The target is a GNAT family N-acyltransferase from Rhodobacterales: GIGRSYSAQHYDLGGLRDFAGPMLEVGRFCVHPAHPDPEILRIAWAVLTRHVDATGAQLLFGCSSFPGTDTEGYANAFAMLRERHLAPKQWLPRVKAPEVFRFPPLPRSLDAPRARALMPPLLRTYLMMGGWVSDHAVMDRQLNTMHVFTGVEVGTIPSARVRALRQMAGRVGQGDRGFQTPARASPLPR

The starting design is a 65-residue minibinder: MRARARVVRGGEVIYRNPDGEELELPPPPEDDPDVDYIQIEFSDGTTMEIVDTSVELALRLVAQL

Predicted starting complex, target first:
């Protein structure tokens, strides 16, 4: 159940025990910081969409990571998340981790494009699908990251966006053409 | 596609998709238990983990990569 998830190690997810329907957790989702390829992010989302369809999941959730622990440098991004993208009250995660940064209120003059640019691409994709977040970030000094809890109710994603993701997912299943890149990666770490 | 994937259950890798060449899937266990996770590494070094998935569905997912 939800209490045994990776996310439940860092967030009190007691409110989500009442969510009706199957849930799917995305564990760690790490974009390579030195050489990000936006097409790979789209392909990863297409793979995930196919799996959501296969499992029947109605909630997709996980942690979205910000590089580093610079709370002041991310303050405007967090303020935007608090103002525009909080989880519904009944599902809002409570604080559990020992070190957190609670999101500040929106400042009077916010540079919205700059604040959005501070958000990781994965988080922006969740938000475009109608996703929502915790009201705090968890500090992970060992990994030099901060992360926020993120959820998406699959049934609330706009139909046109679902169709686009499924079209991309169908191309993934038809062979190498939709996934093909010129470089081969090293074997996965052990 | 050039994604690499591994399926982990009980702390052990039970299937590994080598550079897209190995496609013969092992039969799933009869009771179809859940895996610990699937890890997928894309060609740019991006990785994604998926949990809450049965062995059968995990093997089906990685076979399509």

The site combines an exposed target strand, running from L24 into a loop at F29 and C30, with a helix bearing I40, A44, V47, L48 and H51. The binder lays its fourth strand alongside the target's, pairing backbones, while its F42, M48 and L61 face the helix. All structures and binding outcomes here are computed, not measured.

What happens with D to T at position 19 and M to Y at position 48?

Prediction: The pair is strongly deleterious, leaving no reliable pose. Binder D19 has no steady contact, but M48 nestles among target F29, A44, V47 and L48. A rigid tyrosine may not fit where flexible methionine does.

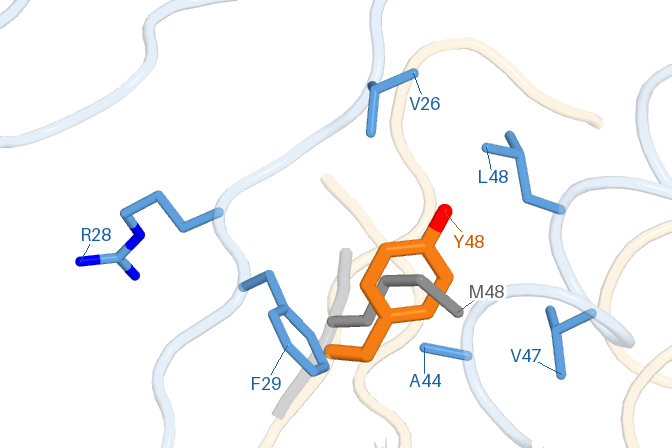
M to Y at position 48 near target F29, A44, V47 and L48, with the old side chain gray, the new one orange and the target blue. Each close-up shows one of several predicted models, with close polar atoms joined by dashes; the discussion ignores those that don't recur across predictions.

What about A to E at position 5 with F to Y at position 42?

Prediction: Computed binding drops sharply, and the placement becomes uncertain. Binder A5 makes no lasting contact, while F42 rests on target I40 and A44. A hydroxyl could be costly on that nonpolar patch, though the glutamate may instead disturb the binder's fold.

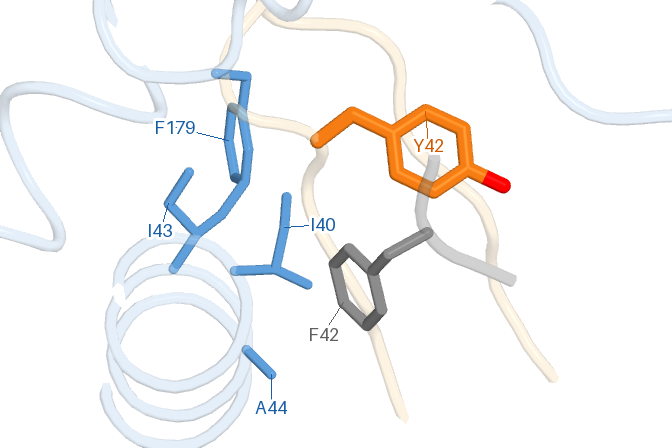
F to Y at position 42, laid onto the earlier pose, near target I40, I43 and A44.

How does G to T at position 45 fare with M to W at position 48?

Prediction: These are expected to hurt badly, and no dependable pose emerges. Binder G45 only grazes target C30 and H32. Tryptophan, like tyrosine, may overfill the space beside target F29, although losing glycine could also strain the binder's backbone.

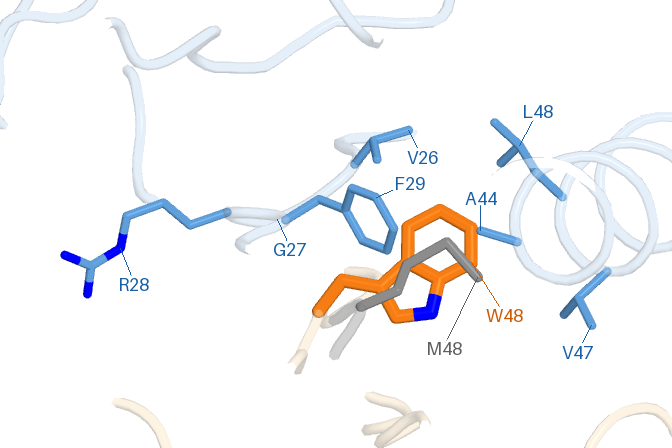
M to W at position 48, with target F29, A44, V47 and L48.

What follows from T to V at position 47 and L to A at position 57?

Prediction: The variant is beneficial and becomes the working design. Binder position 47 keeps its backbone hydrogen bond to target C30, and A57 still brushes target H51 and T55. The pose shifts, bringing binder M1 onto target V172 and binder L61 onto target V47. The smaller alanine may let the helices settle together.

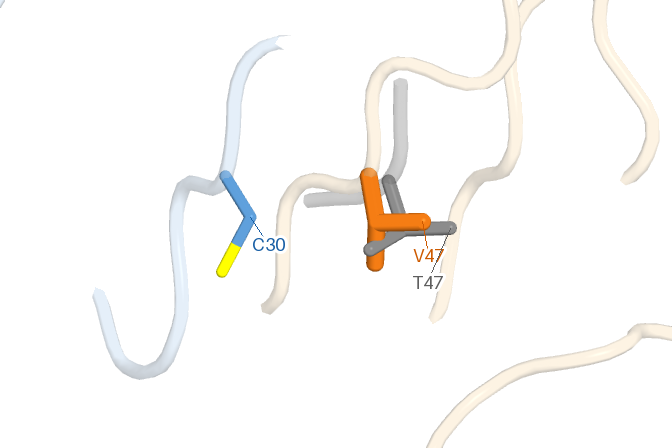
T to V at position 47 beside target C30.

Now, what of P to D at position 26 and D to T at position 36?

Prediction: Computed binding goes up, and both are kept. Binder D26 makes a backbone hydrogen bond to target R28 that proline did not, while position 36 stays out of contact. Binder Y37, I38 and V47 gain packing on target Y6, H51 and C30, respectively, which may outweigh M1 leaving target V172.

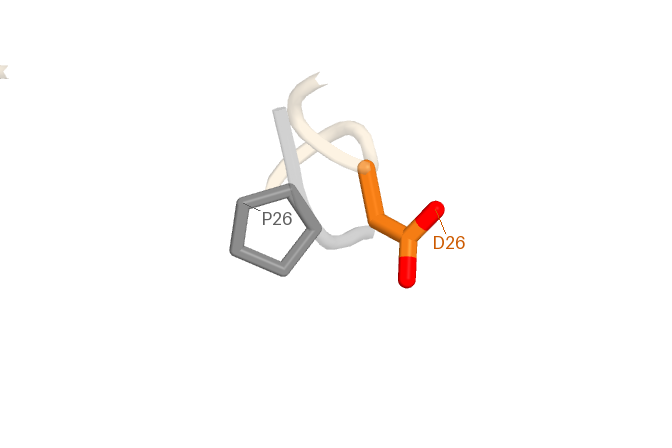
P to D at position 26, with the old binder laid onto the new pose and no target residue near enough to draw.

What do A to I at position 3 and V to I at position 47 do?

Prediction: They are expected to help, and join the working design. Binder I3 just reaches target I43 and V172, which alanine did not. Binder I47 retains the backbone bond to target C30 but no longer packs there. These small changes do not clearly explain the gain.

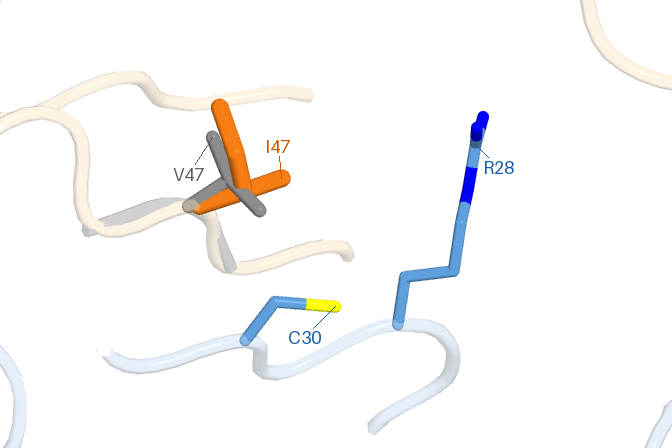
V to I at position 47 near target R28 and C30.

Suppose Q to D at position 39 accompanies A to V at position 57?

Prediction: The effect is severely deleterious. Binder position 39 still skims target R28, while V57 presses on target H51 and T55. Binder D52 loses a salt bridge to target R4, Q64 loses its hydrogen bond to target R50, and binder R6 nears the like-charged target R28. Added packing may come at the price of polar contacts.

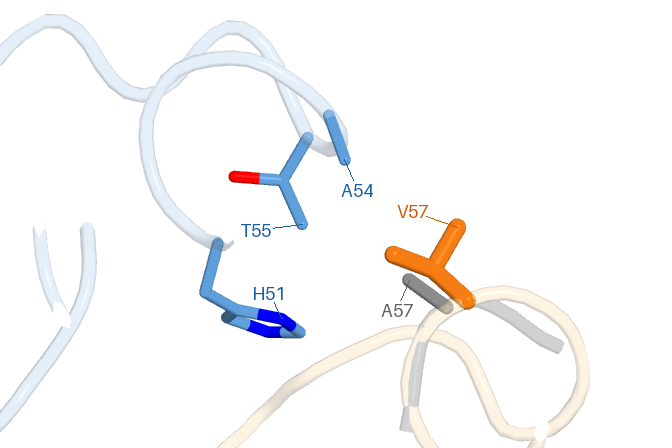
A to V at position 57, facing target H51, A54 and T55.

How about D to F at position 32, M to V at position 48 and V to N at position 51?

Prediction: Together they are neutral, and the working design stands. Binder F32 trades a salt bridge with target R4 for packing, and binder D34 picks up that pairing. Binder V48 retains only target F29, while N51 adds a hydrogen bond to target E25. Gains and losses may cancel.

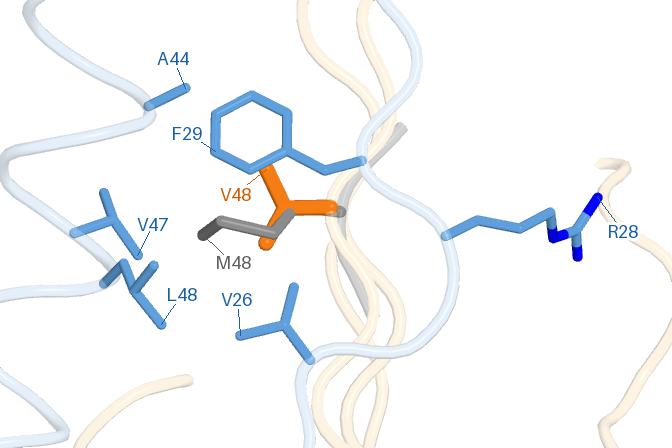
M to V at position 48 amid target F29, A44, V47 and L48.

What comes of I to T at position 40 and T to V at position 53?

Prediction: Computed binding falls steeply, with no trustworthy pose. Valine cannot make the hydrogen bond from binder T53 to target H51. Binder I40 hardly reaches target V47, but a polar replacement might loosen the binder's core.

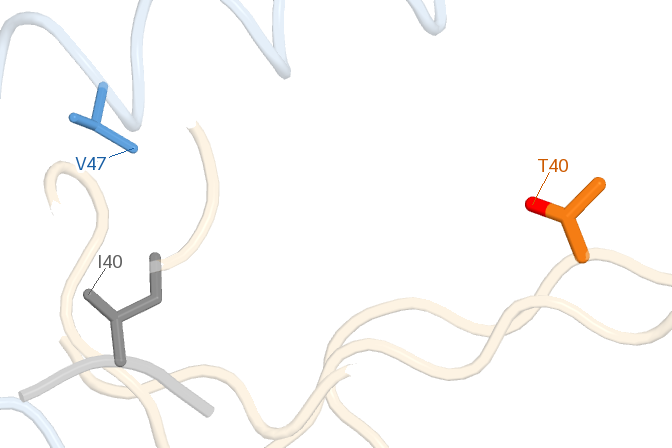
I to T at position 40, laid onto the earlier pose, near target V47.

And M to L at position 48 with I to S at position 50?

Prediction: This is expected to hurt greatly. Binder L48 keeps methionine's partners except target A44. Binder S50 hydrogen-bonds to the backbone of target E25 but gives up isoleucine's packing on target L24, L48 and H51, probably a poor exchange in so nonpolar a spot.

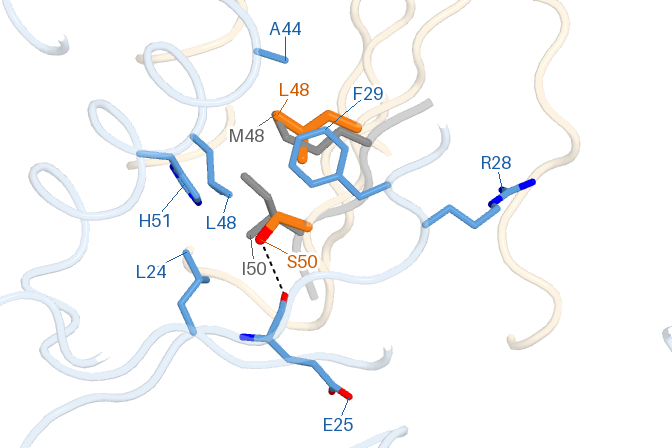
M to L at position 48 and I to S at position 50, with target L24, E25, F29, A44, L48 and H51.

What results from E to S at position 30, I to S at position 47 and V to L at position 55?

Prediction: The combination is beneficial and is carried forward. Binder positions 30 and 55 stay off the target, and S47 preserves the backbone bond to target C30. Binder P29 and E49 gain contacts with target Y6, perhaps outweighing those lost from D44 to target D37, M48 to target L48 and E49 to the target R28 backbone.

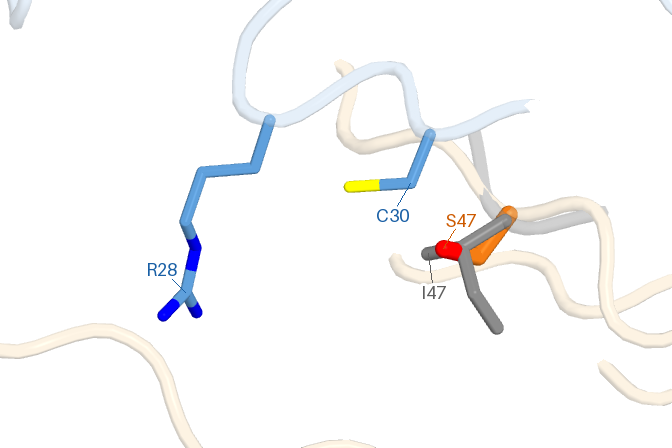
I to S at position 47 alongside target R28 and C30.

Where do P to V at position 27, D to N at position 52 and L to I at position 61 lead?

Prediction: Computed binding goes far down. Binder V27 loses proline's backbone bond to target R28. Uncharged N52 gives up both target R4 and the backbone of target G1, and I61 no longer reaches target V47. Packing on target Y6 also thins, so no single cause stands out.

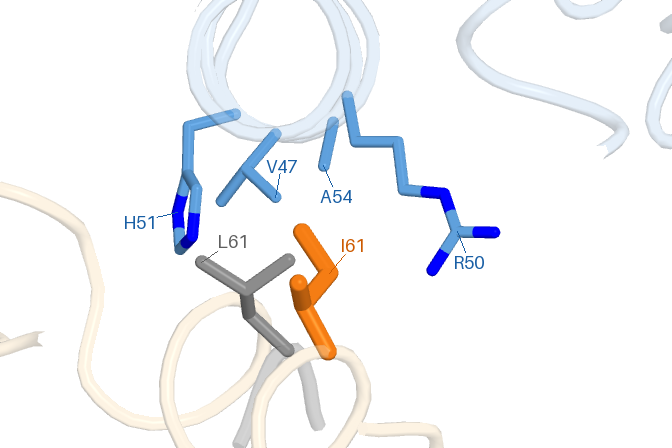
L to I at position 61, with target V47, R50 and H51.

What if F to H at position 42 is paired with M to A at position 48?

Prediction: The variant is highly deleterious. Binder F42 covers target I40, I43, A44 and V47, whereas histidine keeps only I43. Binder A48 touches just target F29, losing V26, A44 and V47. Together they probably leave the hydrophobic center underfilled.

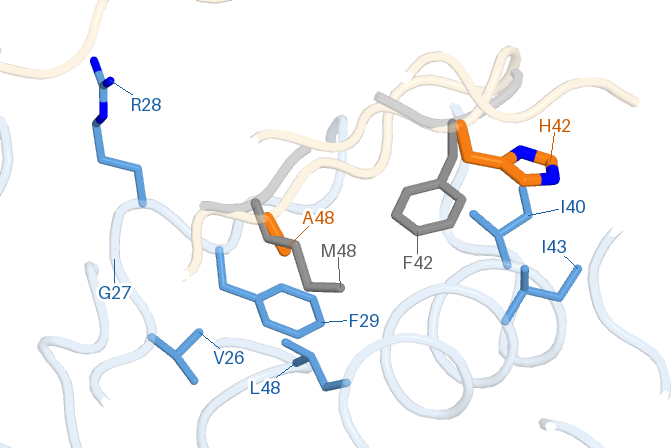
M to A at position 48 and F to H at position 42, near target V26, F29, I40 and I43.

How do Y to L at position 15, D to P at position 32 and A to G at position 57 compare?

Prediction: They are expected to hurt. Binder L15 loses tyrosine's contact with target S186, P32 packs closer to target R4, and G57 no longer brushes target T55. Glycine may also weaken the binder's helix.

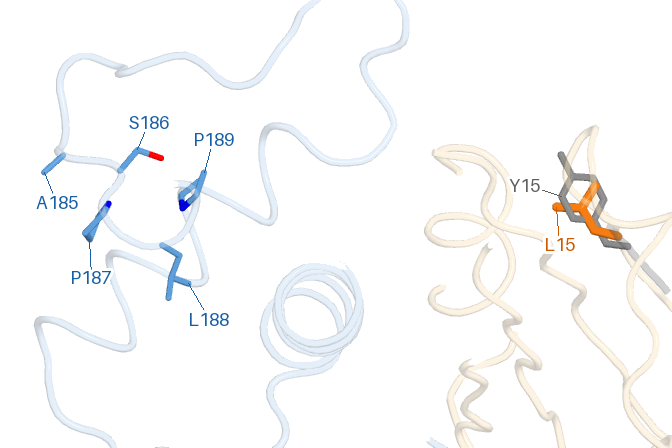
Y to L at position 15 near target A185, S186 and P187.

What about Y to K at position 15 with A to I at position 63?

Prediction: Computed binding holds steady, and neither is adopted. Binder K15 leaves target S186, and I63 loses alanine's faint touch on target A185. These peripheral contacts appear dispensable.

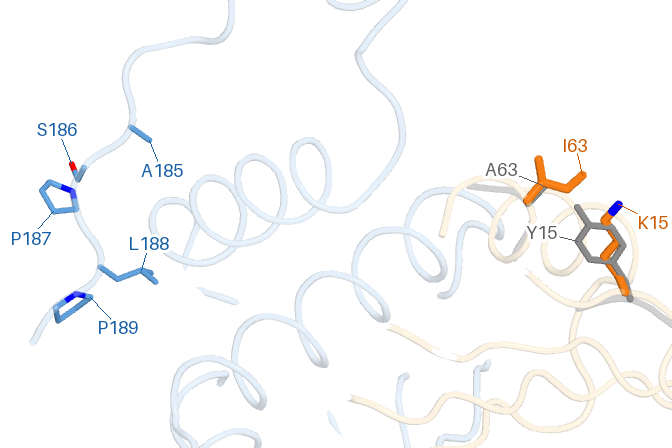
Y to K at position 15 and A to I at position 63, with target A185, S186 and P187.

What is the effect of M to S at position 1 and S to V at position 47?

Prediction: The pair is neutral, so the working design stays. Binder S1 abandons target I40 and I43, while binder V47 maintains the backbone bond to target C30. Contacts with target Y6 diminish, but those with target D37 and L48 return, possibly compensating.

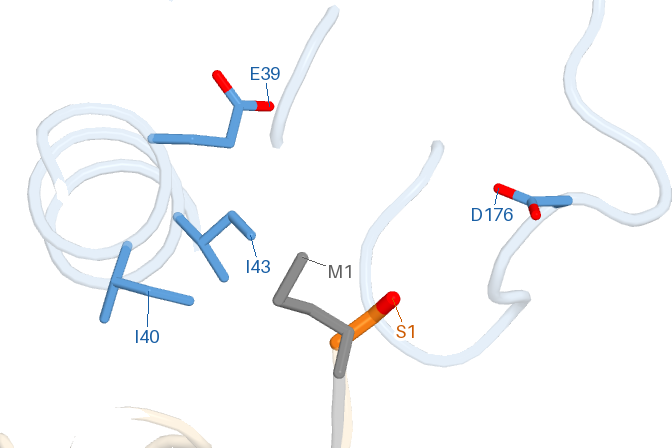
M to S at position 1 near target I40 and I43.

And M to A at position 1 with D to E at position 52?

Prediction: Computed binding goes down. Binder A1 only grazes target I40 and I43. Binder E52 keeps its charge yet loses target G1 and R4, though binder D34 takes up R4. Since the variant with serine at position 1 is neutral, the longer acid is the likelier cause.

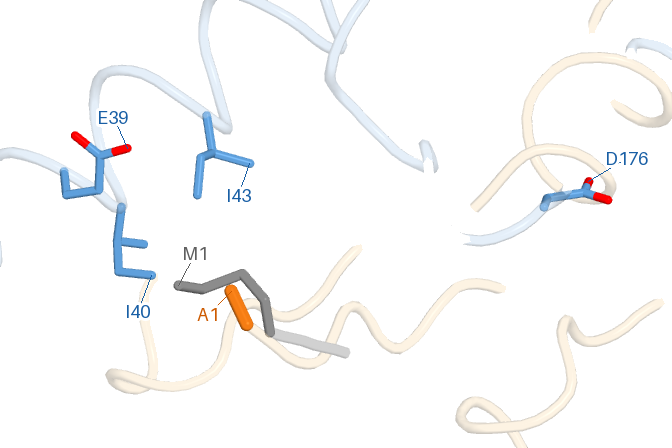
M to A at position 1 beside target I40 and I43.

What happens with T to F at position 46 and L to V at position 61?

Prediction: These are expected to hurt substantially. Binder F46 adds target F29 and L41 to threonine's partners, V31 and I40. Binder V61, like isoleucine there, loses target V47. The ring may crowd the site, or the missing leucine contact may dominate.

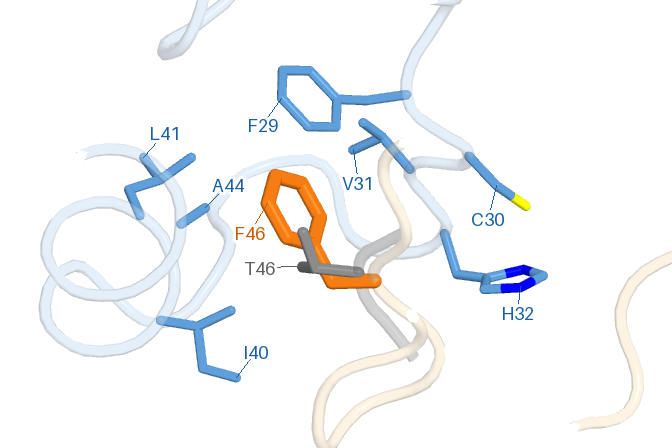
T to F at position 46, with target F29, V31, I40 and L41.

The best design, predicted to bind far better than the start and with a confident interface, is: MRIRARVVRGGEVIYRNPDGEELELDPPPSDDPDVTYIQIEFSDGTSMEIVDTSLEAALRLVAQL

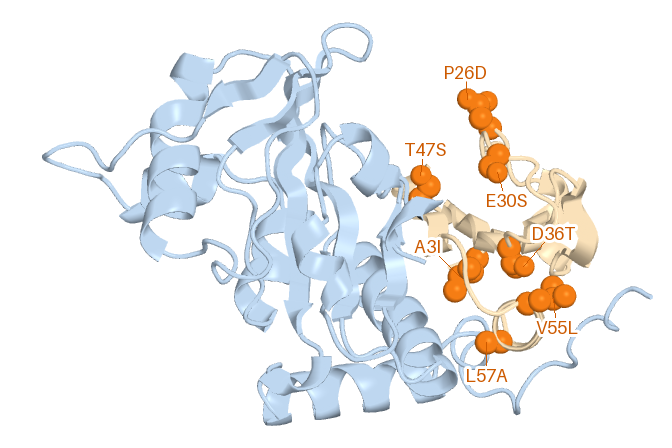
The final complex, target pale blue and binder pale orange, with side chains changed from the start as orange spheres.

What does this target want? The predictions favor a binder strand that pairs with the backbone of target E25, G27 and C30, with varied side chains tolerated at binder position 47. Beside it, they favor hydrophobic cover for the target's helix and adjoining strand from binder F42, M48, I50 and L61, with a small alanine at 57. Around the rim, they favor binder E49 against target R28 and Y6, the loop backbone at binder D26 against target R28, a short acid at 52 for target R4, and a hydroxyl at 53 for target H51.

They disfavor large rings at binder positions 46 and 48, polar groups at 42 and 50, and isoleucine or valine at 61. Because every variant combines substitutions, each preference remains an inference.